Designing a minibinder for a SUEL-type lectin domain

The target is a SUEL-type lectin domain-containing protein from Eumetazoa.

Target sequence: MGPAGPEPIMPNFTVICEGEKGWVQCKQYELIKITKSFWGRDDHVTCPKLPAGLTADRLCETSGDNTLQKVNGQCKNEQACEVVASNIFFDDNSCGNVYKYLKIWYECIPDEANAVDVLKDGGKRRRRRKKKRATKDKRSTKD

Starting binder sequence: LIREIERAIREVERFMRENARYLARLPEYSGILARQFRNLKEMFYAYKRRGASERILRLFLKEFNNILNQLKQAVALLKAQD

Backbone model:
């Protein structure tokens, strides 16, 4: 679960340090859409500092397309997914003993297949979906 | 390769048991390694059940050996402080 930003509308974002598990999770009736992901190390401060000499403290960028493909394989169109941040999961053998992390940026989008309960106005086929917008004002305040 | 990986797993477990008193002196770091090891073991047995390619199995072996080497280095650092 990512931290709740206090006020601004922040994109959903989580960091999972190498070897840990983490959840990407949307609300009930929402599905995960991954917008960006990163497996590697792009700064020297993310994740706990390890004692000197036990891991390499250097920058490392792995294939962004591969990372996105693997995260999507686990998380795309799910309400929630658990990801293990590991070289095994990403099939990545680069960067030696760098202590990596996984960054995931994501959105939560409505689950249209399970949105029946949001049709309290009836299943109007969109009298507005084009009109889609005008009817929505009340709907947006109901759960 | 599966038998080699299972031997590496047992070696990590043995090393952690035999050096628990040293590892307890670096609780945050040894906790990180222990979680990495546990999660990697869970992944290994899941992949073993599904059938894993030789390339993935070699990567498991490398990762378990990396954990063991990091544990050994941590213990060596602590022994040098004594």
């Amino acid at each position: 679960m990512g931290p709740a930003g206090p006020e601004p509308i922040m994109p959903n974002f989580t960091v999972i340090c190498e070897g840990e598990k983490g959840w990407v999770q949307c609300k009930q009736y929402e599905l995960i859409k991954i917008t960006k992901s990163f497996w590697g190390r792009d700064d020297h401060v993310t994740c706990p500092k390890l004692p000197a000499g036990l891991t390499a403290d250097r920058l490392c960028e792995t294939s962004g397309d591969n990372t996105l493909q693997k995260v999507n394989g686990q998380c795309k169109n799910e309400q929630a997914c658990e990801v293990v941040a590991s070289n095994i999961f990403f099939d990545d053998n680069s960067c030696g003993n760098v202590y990596k992390y996984l960054k995931i940026w994501y959105e939560c989008i409505p689950d249209e297949a399970n949105a029946v309960d949001v049709l309290k106005d009836g299943g109007k086929r969109r009298r507005r979906r084009k009109k889609k917008r005008a009817t929505k004002d009340k709907r947006s305040t109901k759960d | 390769l599966i038998r080699e990986i299972e031997r590496a797993i047992r070696e990590v477990e043995r090393f952690m048991r035999e050096n628990a008193r040293y590892l307890a002196r670096l609780p945050e770091y040894s906790g990180i390694l222990a979680r990495q090891f546990r999660n990697l073991k869970e992944m290994f047995y899941a992949y073993k059940r599904r059938g894993a390619s030789e390339r993935i199995l070699r990567l498991f072996l490398k990762e378990f050996n990396n954990i063991l080497n990091q544990l050994k280095q941590a213990v060596a650092l602590l022994k040098a402080q004594d």

Nothing here has been measured: all structures and effects on binding are computed predictions.

In the starting design, the first running best, binder R35 on helix 2 forms a salt bridge with target E20. Binder E63 on helix 3 hydrogen-bonds to target N87, touches I88 and lies near the like-charged E18. Is the R35→L/E63→V mutant predicted to bind worse? Yes, far worse. It has no reliable bound position. Losing both polar links is a plausible cause, but neither replacement can be blamed alone.

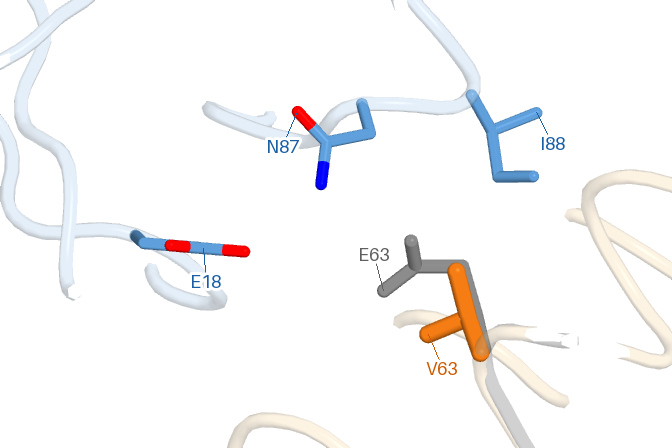
E63→V laid onto the earlier design's pose near target E18, N87 and I88, with the old side chain gray, the new one orange and target residues blue. In every panel, a dashed line is a polar contact in that particular model; the description keeps to bonds found in a majority of the models.

On binder helix 3, K62 hydrogen-bonds to target N93, and Q73 rests against target L54. How does K62→R/Q73→A alter the way the binder recognises the target? Predicted recognition is about the same, and the starting design stays. The arginine lies against N93 and bonds to its backbone, while the alanine only grazes L54. The two changes may each matter little, or they may cancel.

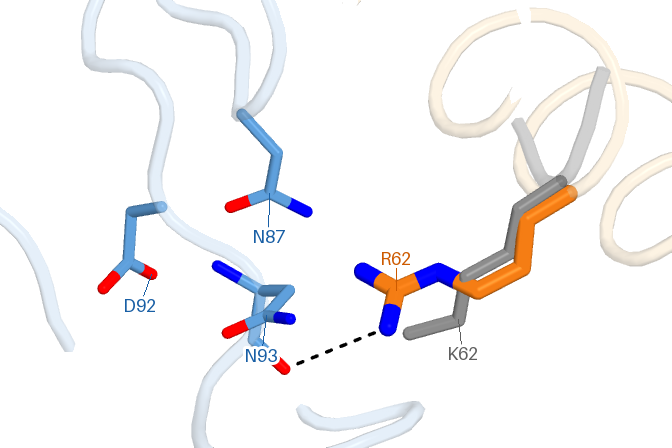
K62→R beside target N87, D92 and N93.

Binder E28 on helix 2 has no steady partner, whereas L59 on helix 3 nestles against target I88, D91 and N93. Does E28→L/L59→A make this a weaker binder? Yes, it is predicted to be much weaker. The complex is too uncertain to show new contacts. Shortening the leucine could leave a gap beside target I88, though its effect cannot be separated from that of E28→L.

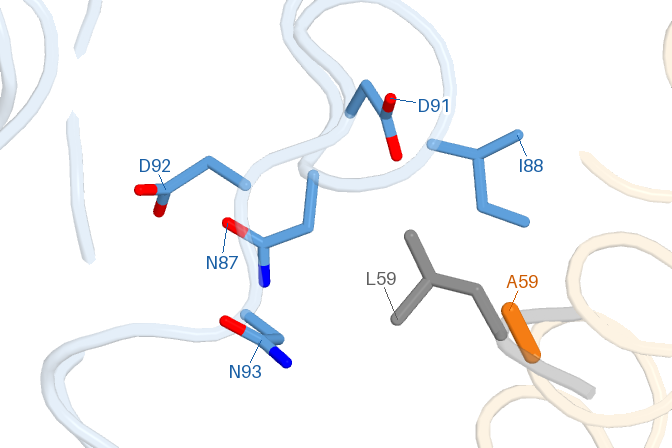
L59→A with target N87, I88, D91, D92 and N93.

Binder F60, on helix 3, also presses against target I88. Is F60→L better, worse or a tie? Worse, by a large predicted margin. No dependable binding arrangement emerges. Leucine is still hydrophobic, so the size or flat shape of the phenyl ring probably matters, either for covering I88 or for bracing the binder's helices around it.

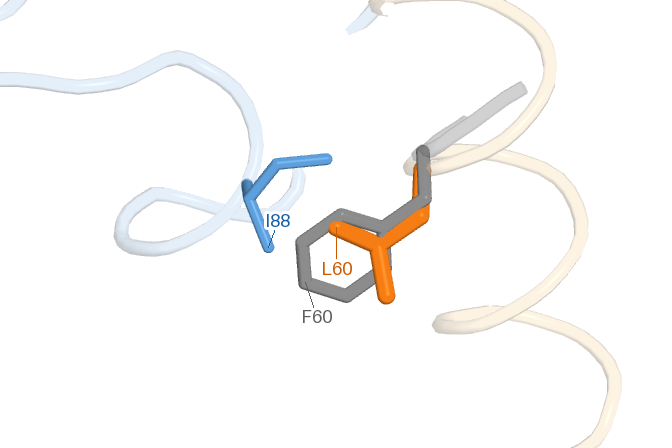
F60→L next to target I88.

Binder I56, a turn earlier on helix 3, only brushes target I88 and D91. Is the I56→N mutant worse at binding than the running best? Yes, it is modelled as worse. The asparagine still skims I88, binder Q36 gains contact with target E18, and binder R55 engages target D91 more closely. These gains do not explain the decline; perhaps a polar side chain sits poorly beside the hydrophobic cluster around I88.

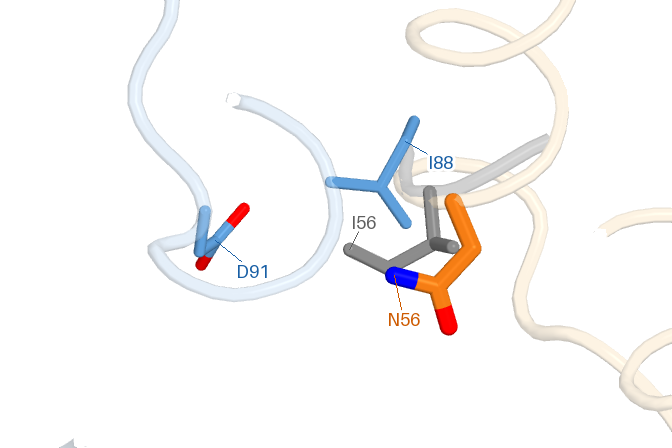
I56→N near target I88 and D91.

Farther along helix 3, binder A74 makes glancing contact with target L54. What does A74→Q do to recognition? It is essentially unchanged in the prediction, and the replacement is not kept. The glutamine reaches target A52 and hydrogen-bonds to its backbone. Binder E28, Y29 and I32 pick up target K49, E28 through a salt bridge, but Y29 loses target P51 and L54. The mutant seems to trade one set of contacts for another of similar worth.

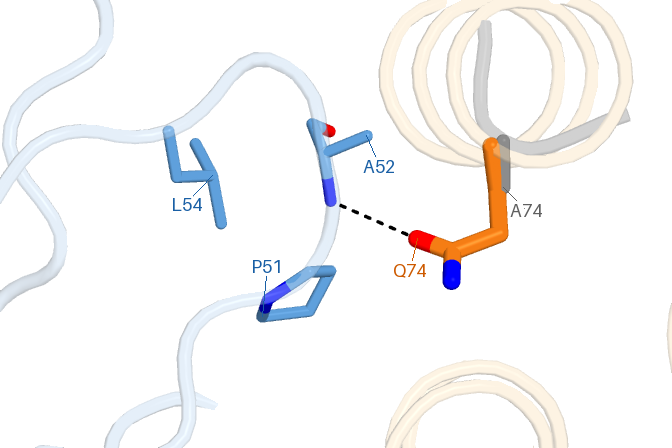
A74→Q with target P51, A52 and L54.

Binder R55, early in helix 3, forms a salt bridge with target D91. Does R55→Y weaken binding? Yes, computed binding is far weaker. The mutant cannot be placed on the target with confidence. Tyrosine is large and can hydrogen-bond, but it offers the aspartate no positive charge, which suggests that the charge pair anchors this end of the interface.

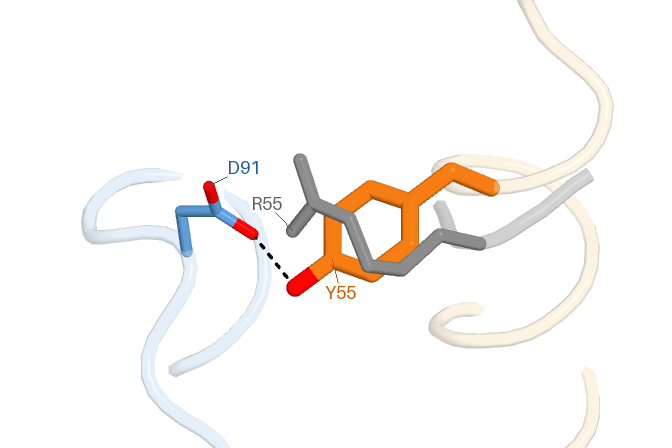
R55→Y beside target D91.

Binder I32, on helix 2, leans on target P48. Is I32→R expected to bind worse than the running best? No, better, and this mutant becomes the running best. The arginine hydrogen-bonds to the backbone of target K49 and to Y99, and also lies against that tyrosine. Binder Y29 loses contact with target P51, and binder Q36 loses its bond to the backbone of target E18. A side chain long enough to reach Y99 apparently outweighs those losses.

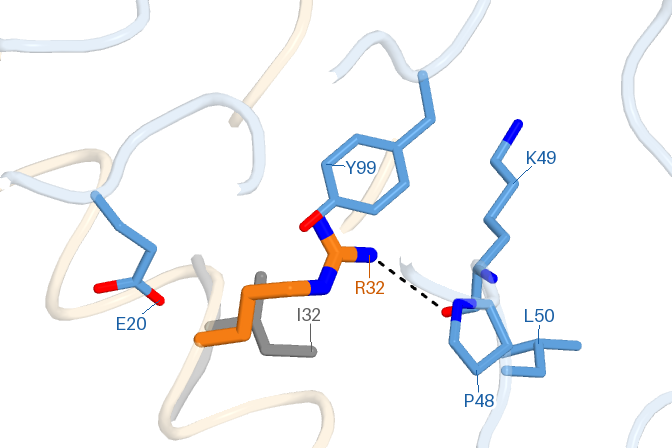
I32→R among target E20, P48, K49, L50 and Y99.

Binder Q36 on helix 2 sits against target G19, while Q70 on helix 3 hardly reaches target K49. How does Q36→L/Q70→L affect recognition? Predicted recognition improves, and both leucines join R32 in the running best. L36 covers target E18 and G19, and L70 meets target A56 and N97. Binder L26, E28 and Y29 gain contacts with target P51, P48 and A56, respectively, while contacts with target K21 and V84 disappear, including the salt bridge from binder E42 to K21. Leucine may suit these spots because it buries surface without a polar amide to satisfy, but the credit belongs to the pair.

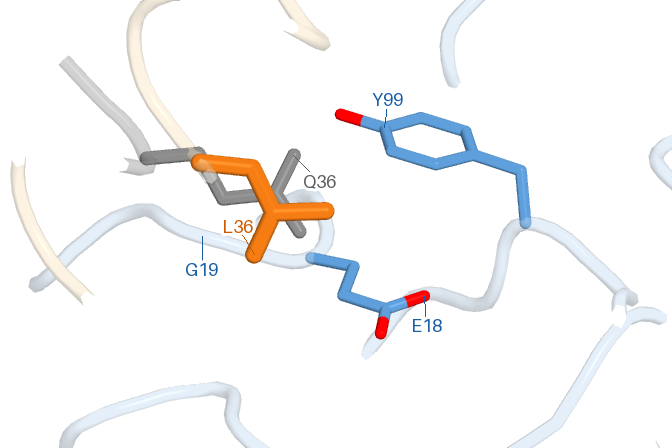
Q36→L with target E18, G19 and Y99.

Binder E28, near the start of helix 2, now rests on target P48. Does E28→D make the binder weaker? No, predicted binding is about level, and glutamate stays. Aspartate keeps the charge but is one carbon shorter and only grazes P48, and binder Y29 loses contact with target Y99. The touch on P48 therefore seems to contribute little.

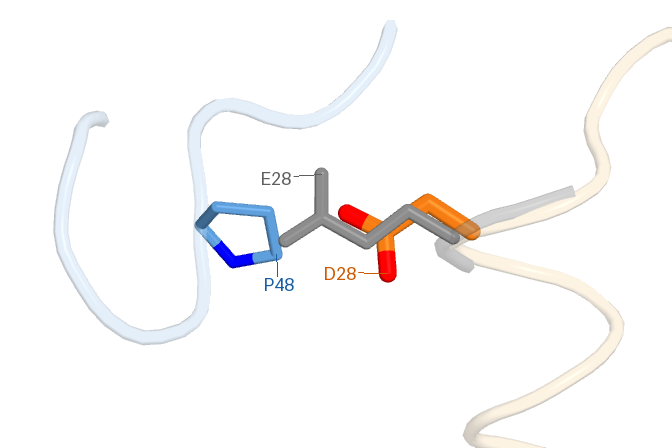
E28→D next to target P48.

Binder N66, midway along helix 3, lies just within reach of target N93, G96 and N97. Does N66→R count as better, worse or a tie? Better, by prediction, and it is carried forward. The arginine forms a salt bridge with target E18, stretches along G96 and N97, and hydrogen-bonds to the backbone of V98. Its length and charge probably turn a loose approach into a close fit, enough to offset the nearby positive charge of target K100 and the lost contact between binder Y29 and target A56.

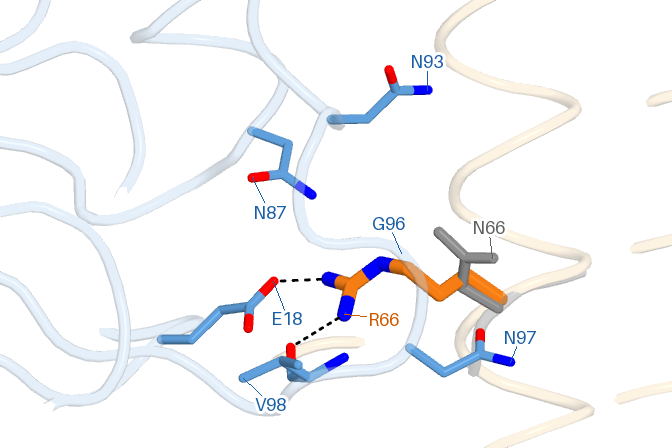
N66→R among target E18, N87, N93, G96, N97 and V98.

Binder Y29 on helix 2 lies against target L50 and Y99, while L78 on helix 3 has no lasting target contact. Is the Y29→E/L78→A mutant worse at binding than the running best? Yes, it is predicted to be far worse. E29 touches target L50 and P51 but not Y99, and A78 stays clear of the target. Despite gains along helix 3, binder L26, E28 and R32 lose target P51, P48 and C17, respectively. Removing the aromatic ring may loosen this region, though this mutant alone cannot rule out a cost from L78→A.

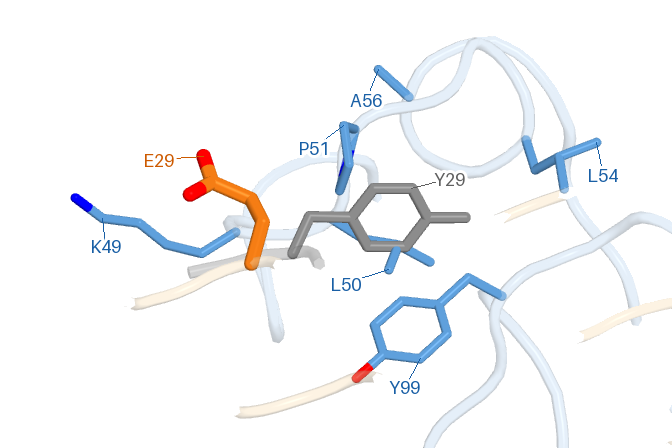
Y29→E, from Y29→E/L78→A, with target K49, L50, P51, L54, A56 and Y99.

Binder M43 on helix 2 touches target I88, and Y29 of the running best still meets target L50 and Y99. How does Y29→E/M43→E change recognition? Modelled recognition worsens sharply. E43 keeps contact with I88 and adds a hydrogen bond to target S86, while E29 again meets L50 and P51. Binder L33 shifts from target Y99 to L50, and binder E28 and R32 lose the same contacts as before. Either new carboxylate could be costly beside hydrophobic side chains, where it must give up water.

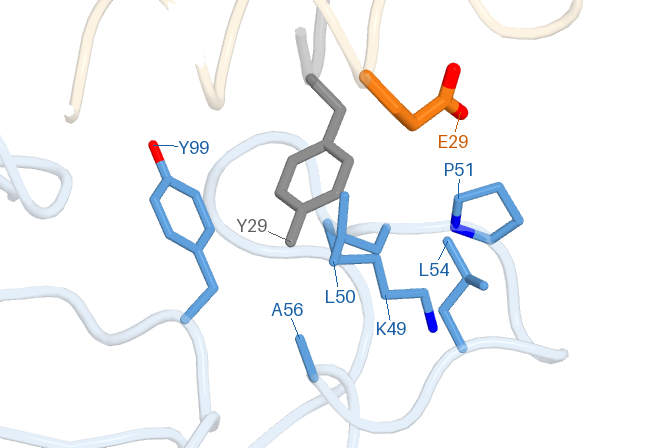
Y29→E, from Y29→E/M43→E, with target K49, L50, P51, L54, A56 and Y99.

Does Y29→E alone, replacing the binder ring that touches target L50 and Y99, give a weaker binder? Yes, a far weaker one in the prediction. The glutamate keeps only L50. Binder E28 and R32 again let go of target P48 and C17, and binder R66 loses target G96. This replacement is enough to produce a large drop, so the two preceding mutants say little about L78→A or M43→E. The patch probably needs a broad, largely nonpolar side chain.

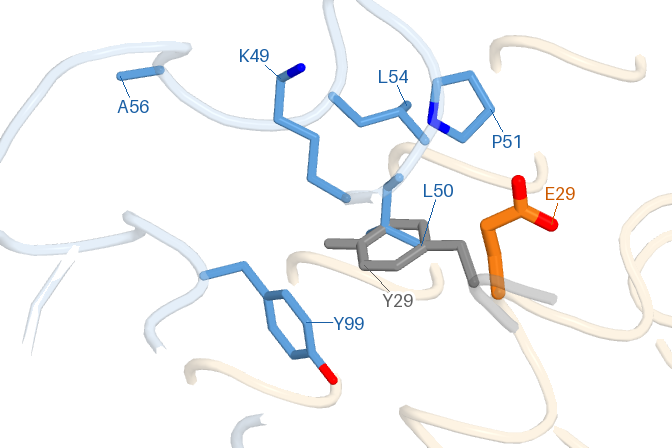
Y29→E alone, with target K49, L50, P51, L54, A56 and Y99.

Binder A8 sits on helix 1 and has no steady contact with the target. Which describes A8→V: better, worse or a tie? A predicted tie, so alanine remains. The valine finds no target partner either, and its extra bulk appears to be tolerated away from the interface.

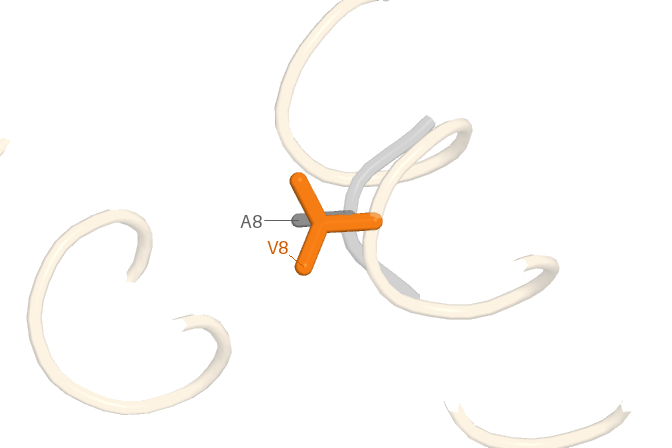
A8→V, with no target residue close enough to be drawn.

On helix 3, binder R66 pairs with target E18 and follows the loop from G96 to V98, while binder L70 touches target A56 and N97. Is R66→K/L70→R predicted to bind worse than the running best? Yes, much worse. No trustworthy bound structure results. Lysine keeps the charge but lacks arginine's reach and spread of hydrogen-bond donors, and R70 puts a charge where leucine fitted. Either or both could be responsible.

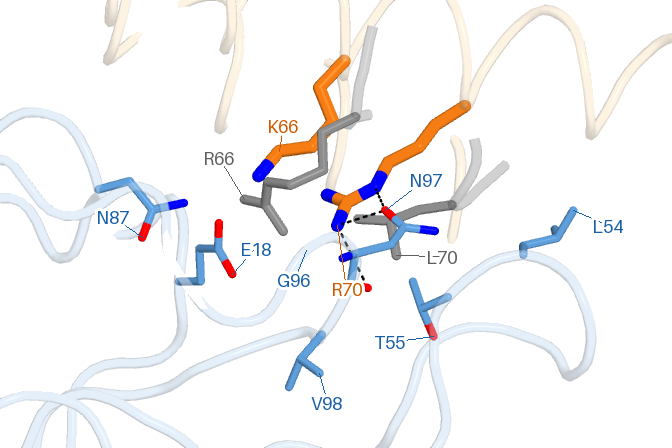
R66→K/L70→R with target E18, L54, T55, N87, G96, N97 and V98.

In the running best, binder R32 on helix 2 rests against target C17 and Y99. How does R32→Y alter recognition? Computed recognition hardly changes, and arginine is retained. The tyrosine keeps both contacts and adds target P48. Since a neutral ring does about as well, reach and contact area probably matter more here than positive charge.

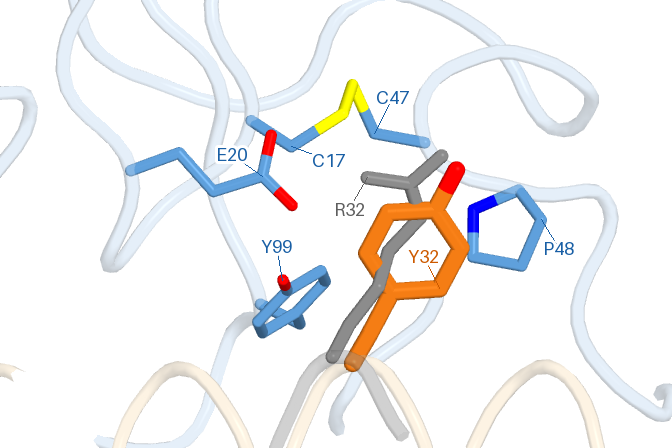
R32→Y among target C17, E20, C47, P48 and Y99.

The best design overall carries I32→R/Q36→L/N66→R/Q70→L. It is predicted to bind far better than the starting design, and its interface is modelled with confidence.

Final binder sequence: LIREIERAIREVERFMRENARYLARLPEYSGRLARLFRNLKEMFYAYKRRGASERILRLFLKEFNRILNLLKQAVALLKAQD

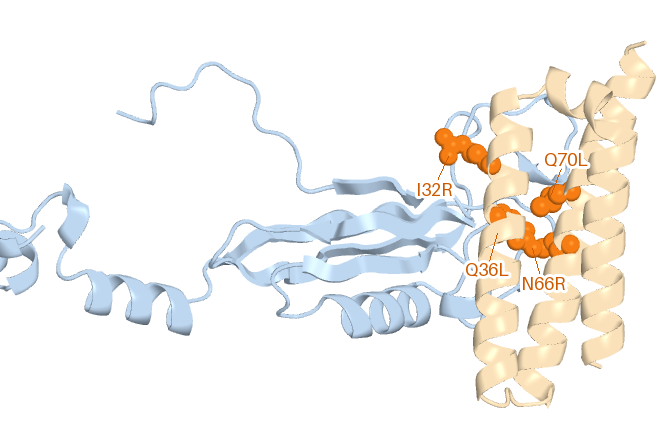
The final complex, with the target pale blue, the binder pale orange and the side chains that differ from the start as orange spheres.

What does this target want from a binder? The predictions favor a hydrophobic cradle for target I88, formed by binder M43, Y47, L59 and F60, with phenylalanine strongly preferred to leucine at 60. They also favor bulky side chains around target L50 and Y99: tyrosine at binder position 29, and arginine or tyrosine at 32. Leucines at binder positions 36 and 70, tested as a pair, are preferred to glutamines.

The favored design meets the target's acidic residues with arginines: binder R55 pairs with target D91, R66 with E18, and R35 with E20. Single replacements support the first two, while R35 is changed only together with binder E63, which bonds to target N87.

The predictions argue against glutamate at binder position 29, tyrosine at 55 and asparagine at 56, and against the combinations R35→L/E63→V, E28→L/L59→A and R66→K/L70→R. They favor new contacts that leave the main ones in place, while an extra hydrogen bond at the rim, as with A74→Q, need not bring any gain.